# An antibody Fv against a DUF982 domain-containing protein

The target, a DUF982 domain-containing protein: MPINQLLKGCERTPEEIELLNKAFDNALHLLGVLDRDDPLCRMVARDVIDICAAGTNDPRKIAKIAVERMGLR

The starting Fv: VH: QVQLVQSGAEVKKPGASVKVSCKASGYTLTRHGINWMRQAPGQGLEWMGWISERADLITYADKFQGRVTFTLDTSISTAYMELSRLRSDDTAVYYCARTGTATGLALAYWGQGTLVTVSS VL: DVVMTQSPLSLPVTLGQPASISCRSSQSLLKSGGYSMLHWYLQKPGQSPQLLIYLVSNRFSGVPDRFSGSGSGTDFTLKISRVEAEDVGVYYCMQHIQGPRTFGQGTKLEIK

Computed backbone of the complex, before any changes:
Amino acid sequence: MPINQLLKGCERTPEEIELLNKAFDNALHLLGVLDRDDPLCRMVARDVIDICAAGTNDPRKIAKIAVERMGLR
Amino acid sequence: QVQLVQSGAEVKKPGASVKVSCKASGYTLTRHGINWMRQAPGQGLEWMGWISERADLITYADKFQGRVTFTLDTSISTAYMELSRLRSDDTAVYYCARTGTATGLALAYWGQGTLVTVSS
Amino acid sequence: DVVMTQSPLSLPVTLGQPASISCRSSQSLLKSGGYSMLHWYLQKPGQSPQLLIYLVSNRFSGVPDRFSGSGSGTDFTLKISRVEAEDVGVYYCMQHIQGPRTFGQGTKLEIK
Repeated sequence: MPINQLLKGCERTPEEIELLNKAFDNALHLLGVLDRDDPLCRMVARDVIDICAAGTNDPRKIAKIAVERMGLR
Repeated sequence: QVQLVQSGAEVKKPGASVKVSCKASGYTLTRHGINWMRQAPGQGLEWMGWISERADLITYADKFQGRVTFTLDTSISTAYMELSRLRSDDTAVYYCARTGTATGLALAYWGQGTLVTVSS
Repeated sequence: DVVMTQSPLSLPVTLGQPASISCRSSQSLLKSGGYSMLHWYLQKPGQSPQLLIYLVSNRFSGVPDRFSGSGSGTDFTLKISRVEAEDVGVYYCMQHIQGPRTFGQGTKLEIK
């Protein structure tokens, strides 16, 4: 779970972690990434965390922004 | 083995439309998107945009916005690119391409190309 | 748009000699996961482009180990340790740090 790995030692509520994982899964789905060993997984996970920290808290909106940051708009 | 097979060459007049097909084969239906590029004669490559395999997200490069439409027929594993209001400077070879697994969205598999010639 | 500048545009090489192709971007291609979003393609005469190197330095399946990539940020290099006849064609770098995806102008490699 790349989200959980990147957040090791951070103070996050279970609700925040669930939101981040939902956004992460949505972003991977949009990108067609099936393999969790894909280098994209770490890239997307970092963007999801950063977008959420910047104040966006809707997992579908976070996912779309993360996909756009992969050079697709 | 992944293959993308495109429709044949087309000759069009200015103002017409062209629809290029890109049939995917050699793998189980996947979620990899289809990218579209073109290459004018003797020139470099130009990205036109992308459609997710489920068509949940479609992105057109700004240059083509309003003239290009990407569609998908999943029942026959075929993507389409339609370009309208053709001009002579739309003469190019058009390519579809799919990303590779674990390649950071690199375009690992390309169709053979479709020459579209626009002449008066 | 991110501008990709390749050098040289024409590269005549003697068989068996090394070759080096430079690609420079108008802005950093570094992603917040530590990857630079740069790939290399070869278009052999009369063929579609084919992927050579992804994410700066990773050879795609079936690509000979005489091809290597390096660089970071804005400056990237593709090297061929010993040029073979089958290496003839046009080499492109491509970025996707932001849309639209953009290619360098190409480097035409020829055998002298």

The site combines hydrophobic residues on the target's helices, including Leu31, Leu40, Met43, Val67 and Met70, with the acidic Asp38 and Asp47 and a tail ending in Leu72 and Arg73. Antibody residues carry the prefix H: or L: for the heavy or light chain and are numbered sequentially along each; target residues have no prefix.

All structures and effects on binding are computed predictions, not measurements. Each round makes one replacement in the running best, and only favorable replacements are carried forward.

## CDR-H3 beside Leu31, Asp38 and Leu40

Round 1 changes H:leucine 105 to phenylalanine, and the variant is expected to be a weaker binder. The leucine lies against Leu31 and Leu40, whereas the phenylalanine variant cannot be placed reliably. Both side chains are hydrophobic, so the difficulty may be one of shape.

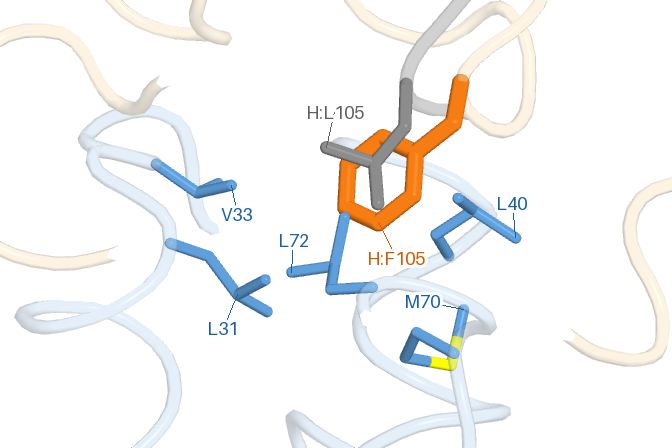
H:leucine 105 (gray) to phenylalanine (orange), with target residues including Leu31, Leu40 and Met70 in blue. Throughout, dashed lines are the polar contacts of just the one model drawn; the text counts only contacts that most of the models share.

In round 2, H:alanine 102 to glycine is computed to be highly favorable and enters the running best. The alanine's packing against Asp38 disappears, but the backbone hydrogen bond to that residue survives. Elsewhere, H:Trp47 meets Leu72, H:Leu57 meets Lys64 and L:Ser32 meets Arg46. Removing the methyl group, or freeing the backbone, may let the whole Fv settle more closely.

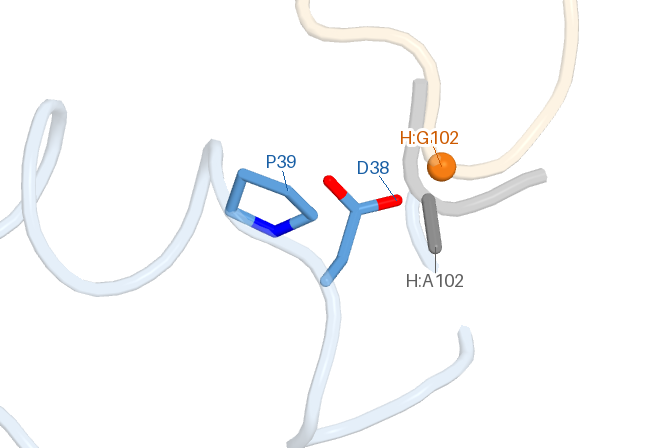
H:alanine 102 to glycine, beside Asp38 and Pro39.

## CDR-L1 along the Met43 helix

Round 3 takes L:methionine 37 to leucine, giving an expected stronger binder that becomes the running best. Both residues rest on Met43, and the one added contact is elsewhere, between H:Arg31 and Gly32. Leucine may supply similar hydrophobic contact with less flexibility to lose on binding.

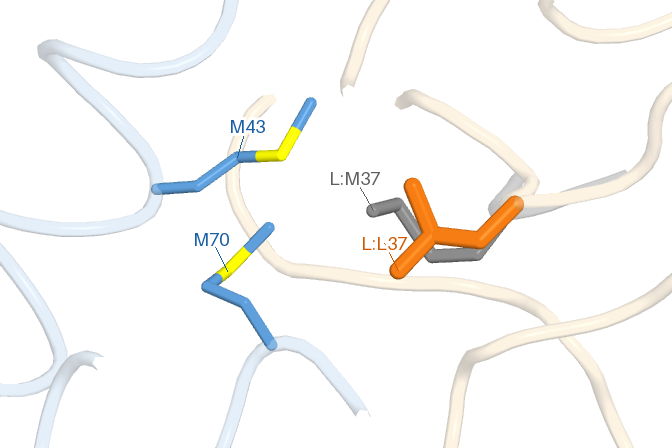
L:methionine 37 to leucine, with Met43 and Met70.

Changing L:serine 32 to tryptophan in round 4 is computed to be unfavorable. The indole keeps the serine's contact with Arg46 and also reaches Leu6, while H:Arg31 parts from Gly32. The contacts offer no clear explanation.

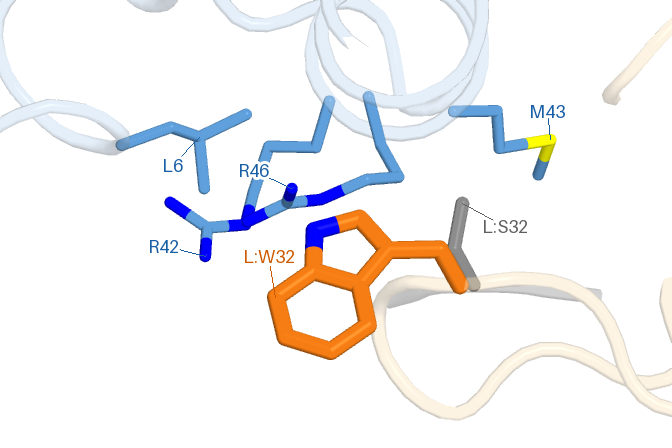
L:serine 32 to tryptophan, with Leu6, Arg42, Met43 and Arg46.

Round 5 changes L:leucine 37 to tyrosine, and a much weaker binder is expected. Leucine sits against Met43, but the tyrosine variant has no dependable modelled arrangement. A rigid ring with a polar tip may be hard to accommodate here.

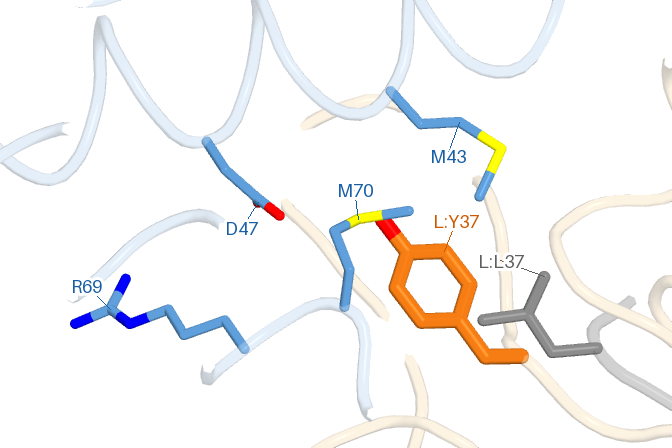
L:leucine 37 to tyrosine, with Met43, Asp47, Arg69 and Met70.

## The heavy chain over Leu30, Leu31 and Val67

In round 6, H:leucine 105 to valine in CDR-H3 is computed to be strongly unfavorable. In the running best this leucine touches Leu31, Leu40 and Met70, bridging three helical segments; with valine, the binding geometry is uncertain. Valine may be too short to span them, just as phenylalanine may be too bulky to fit.

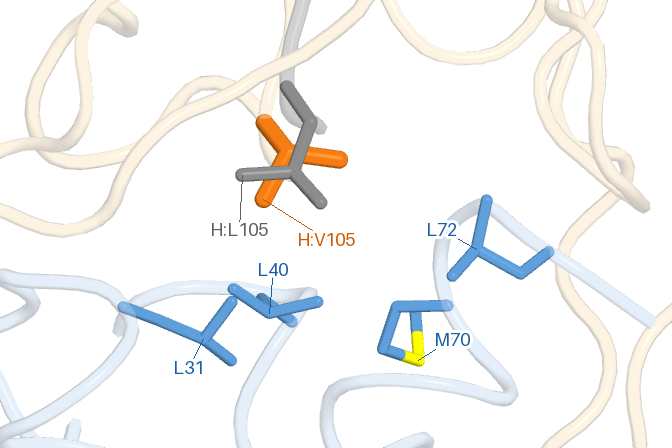
H:leucine 105 to valine, among Leu31, Leu40, Met70 and Leu72.

Round 7 trims H:leucine 57 to alanine in CDR-H2 and is expected to yield a weaker binder. Leucine covers Leu30, Lys64 and Val67, while alanine only grazes Lys64. H:Trp47 also loses Leu72 and Arg73, and H:Trp50 loses Val67. The lost packing apparently outweighs a contact gained between L:Leu55 and Met43.

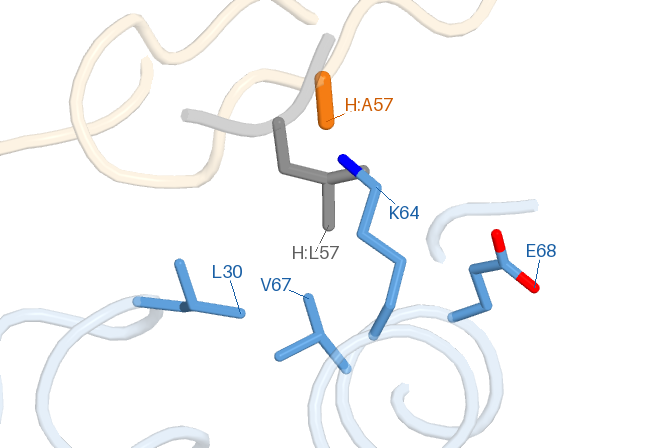
H:leucine 57 to alanine, with Leu30, Lys64, Val67 and Glu68.

Round 8, H:tryptophan 50 to arginine in the same loop, is computed to be very unfavorable. The indole lies on Val67 and Leu72, and no trustworthy placement emerges for the arginine variant. Exchanging a broad aromatic face for a charge probably suits these nonpolar partners poorly.

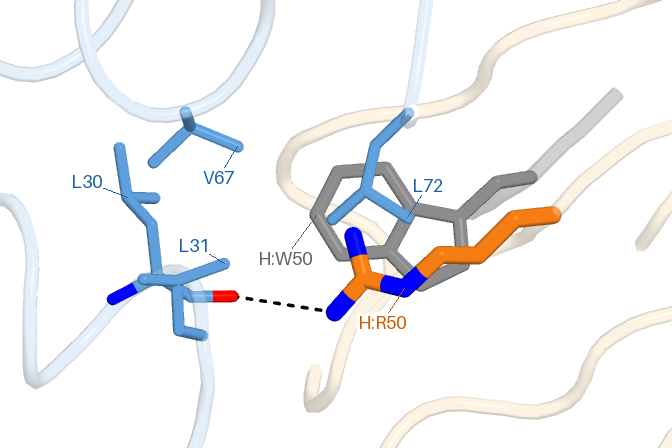
H:tryptophan 50 to arginine, with Leu30, Leu31, Val67 and Leu72.

With H:serine 52 to arginine, also in CDR-H2, round 9 is expected to produce a far weaker binder. Serine just brushes Leu30, whereas arginine presses against it and hydrogen bonds to the His29 backbone. However, H:Trp47 loses Leu72 and Arg73, and H:Arg31 loses Gly32. The longer side chain may gain its contacts by shifting the surrounding interface.

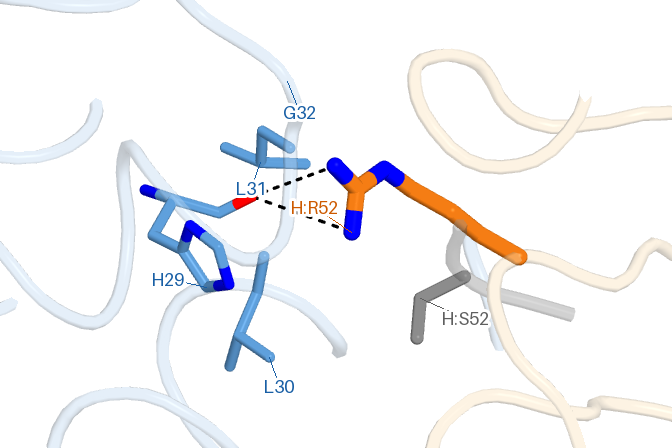
H:serine 52 to arginine, beside His29, Leu30, Leu31 and Gly32.

## Around Leu40, Met43 and Met70

Round 10 changes L:leucine 37 to phenylalanine in CDR-L1, a replacement computed to be strongly unfavorable. The ring retains Met43, and both it and L:Lys31 pick up Met70. In the heavy chain, H:Arg31 loses Gly32, H:Trp47 loses Arg73 and H:Leu57 loses Leu30. Since tyrosine fares badly too, aromatic bulk is a likelier cause than the hydroxyl group.

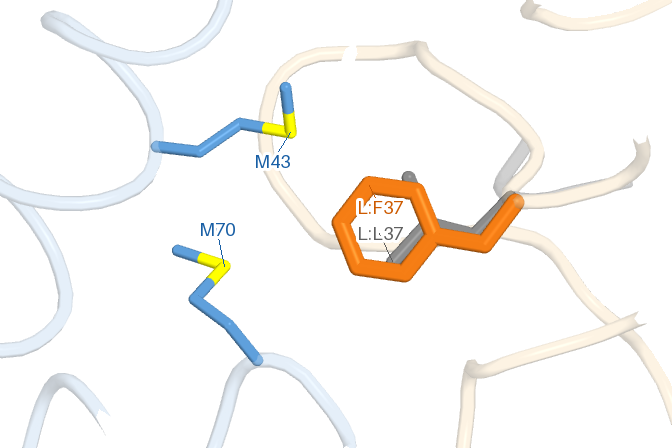
L:leucine 37 to phenylalanine, with Met43 and Met70.

In round 11, H:glycine 104 to tryptophan in CDR-H3 is expected to make a much weaker binder. Glycine only skims Leu40, and the variant's position on the target is unresolved. There may simply be no room for an indole.

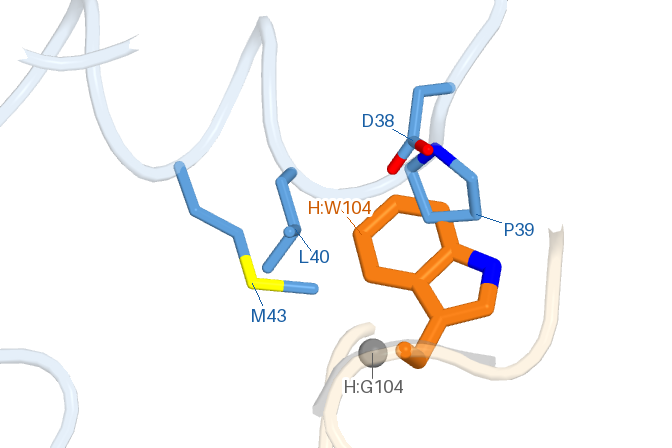
H:glycine 104 to tryptophan, with the variant superimposed on the earlier design's pose beside Asp38, Pro39, Leu40 and Met43.

Round 12 takes L:histidine 96 to threonine in CDR-L3 and is computed to be highly unfavorable. Histidine hydrogen bonds to the Met70 backbone; the threonine variant is too uncertain to assign contacts. Threonine can also donate a hydrogen bond, but probably lacks the reach.

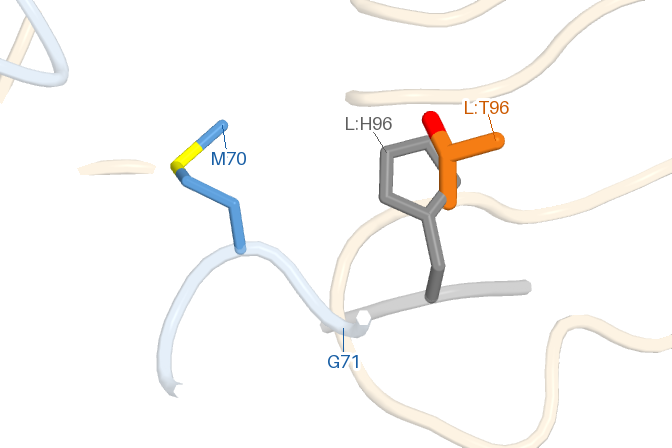
L:histidine 96 to threonine, with Met70 and Gly71.

## CDR-H2 beside His29 to Gly32

Round 13 changes H:glutamate 53 to proline, and the result, expected to be a stronger binder, becomes the running best. Glutamate has no consistent partner, while proline rests on Leu31. H:Arg54 regains its packing against His29, although H:Arg31 leaves Gly32 and Leu34. Proline may help by offering a small nonpolar surface, by stiffening the loop, or both.

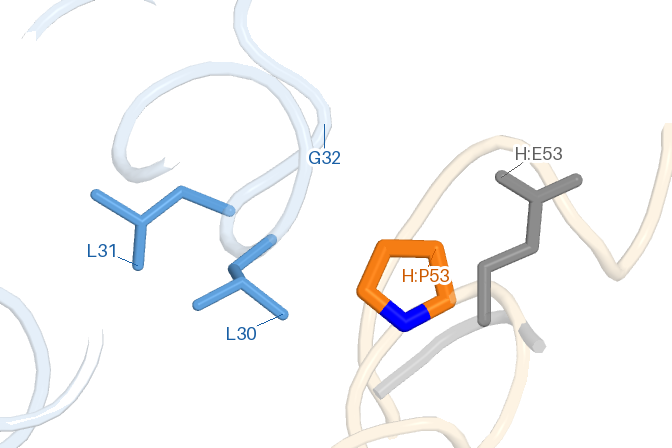
H:glutamate 53 to proline, with Leu30, Leu31 and Gly32.

In round 14, H:serine 52 to tyrosine is computed to be very unfavorable. Where serine hardly reaches Leu30, tyrosine hydrogen bonds to its backbone and lies against both Leu30 and Val67. H:Arg54 and H:Leu57 gain contacts too, but H:Trp47 loses Leu72 and Arg73, and H:Trp50 loses Val67. As with arginine, a large residue here seems to draw the heavy chain off the target's tail.

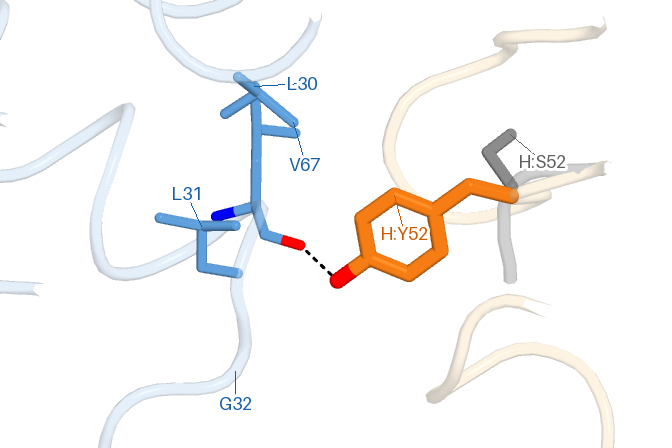
H:serine 52 to tyrosine, with the earlier binder superimposed on the new pose beside Leu30, Leu31, Gly32 and Val67.

## CDR-L3 at the target's tail

Round 15 changes L:proline 100 to tyrosine, for which a far weaker binder is expected. Proline makes only glancing contact with Arg73, and the tyrosine variant finds no well-defined placement. Crowding or an altered loop shape could be responsible.

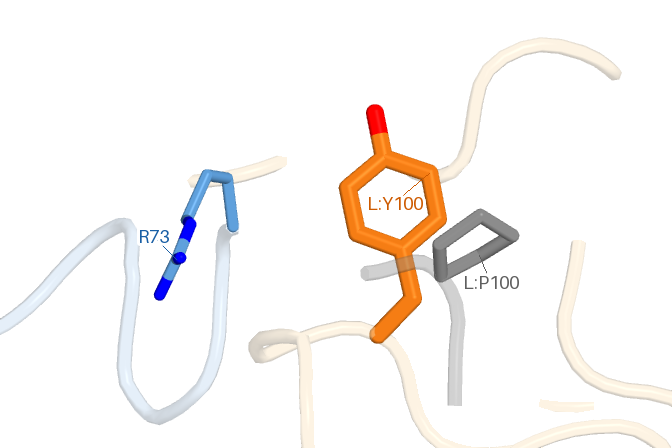
L:proline 100 to tyrosine, beside Arg73.

## The interface as a whole

The best design of the series combines H:alanine 102 to glycine, L:methionine 37 to leucine and H:glutamate 53 to proline, and is expected to be a much stronger binder than the starting Fv.

Its sequence: VH: QVQLVQSGAEVKKPGASVKVSCKASGYTLTRHGINWMRQAPGQGLEWMGWISPRADLITYADKFQGRVTFTLDTSISTAYMELSRLRSDDTAVYYCARTGTGTGLALAYWGQGTLVTVSS VL: DVVMTQSPLSLPVTLGQPASISCRSSQSLLKSGGYSLLHWYLQKPGQSPQLLIYLVSNRFSGVPDRFSGSGSGTDFTLKISRVEAEDVGVYYCMQHIQGPRTFGQGTKLEIK

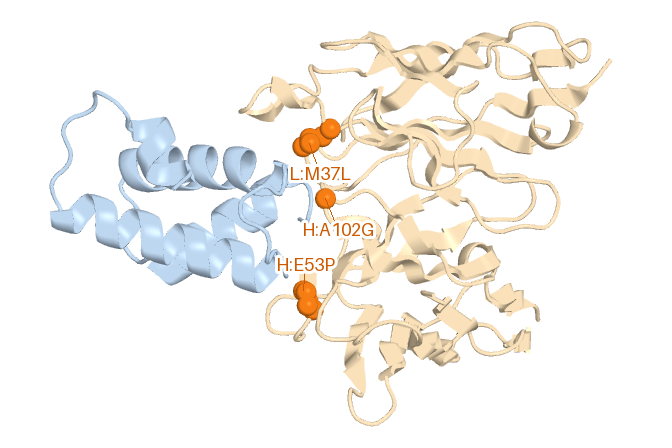
The final complex, with the target pale blue, the binder pale orange and the side chains that differ from the start as orange spheres.

The predictions favor a hydrophobic center with closely matched side chains: leucine at H:105 against Leu31, Leu40 and Met70, at H:57 against Leu30, Lys64 and Val67, and at L:37 against Met43. H:Trp50 covers Val67 and Leu72, and H:Pro53 adds contact with Leu31. The preferred polar links run from the H:Gly102 backbone to Asp38 and from L:His96 to the backbone of Met70 and Gly71.

Other modelled contacts come from positions that are not varied. Framework residue H:Trp47 and H:Thr59 hold the tail, L:Tyr35 covers Pro39 and Met43, and L:Lys31 forms a salt bridge with Asp47.

The predictions also favor keeping H:52, H:102, H:104, L:32 and L:100 compact. They disfavor aromatic rings at L:37 and H:105, shorter side chains at H:57, H:105 and L:96, and arginine at H:50. On this target, a larger residue that gains contacts locally often costs the binder contacts elsewhere.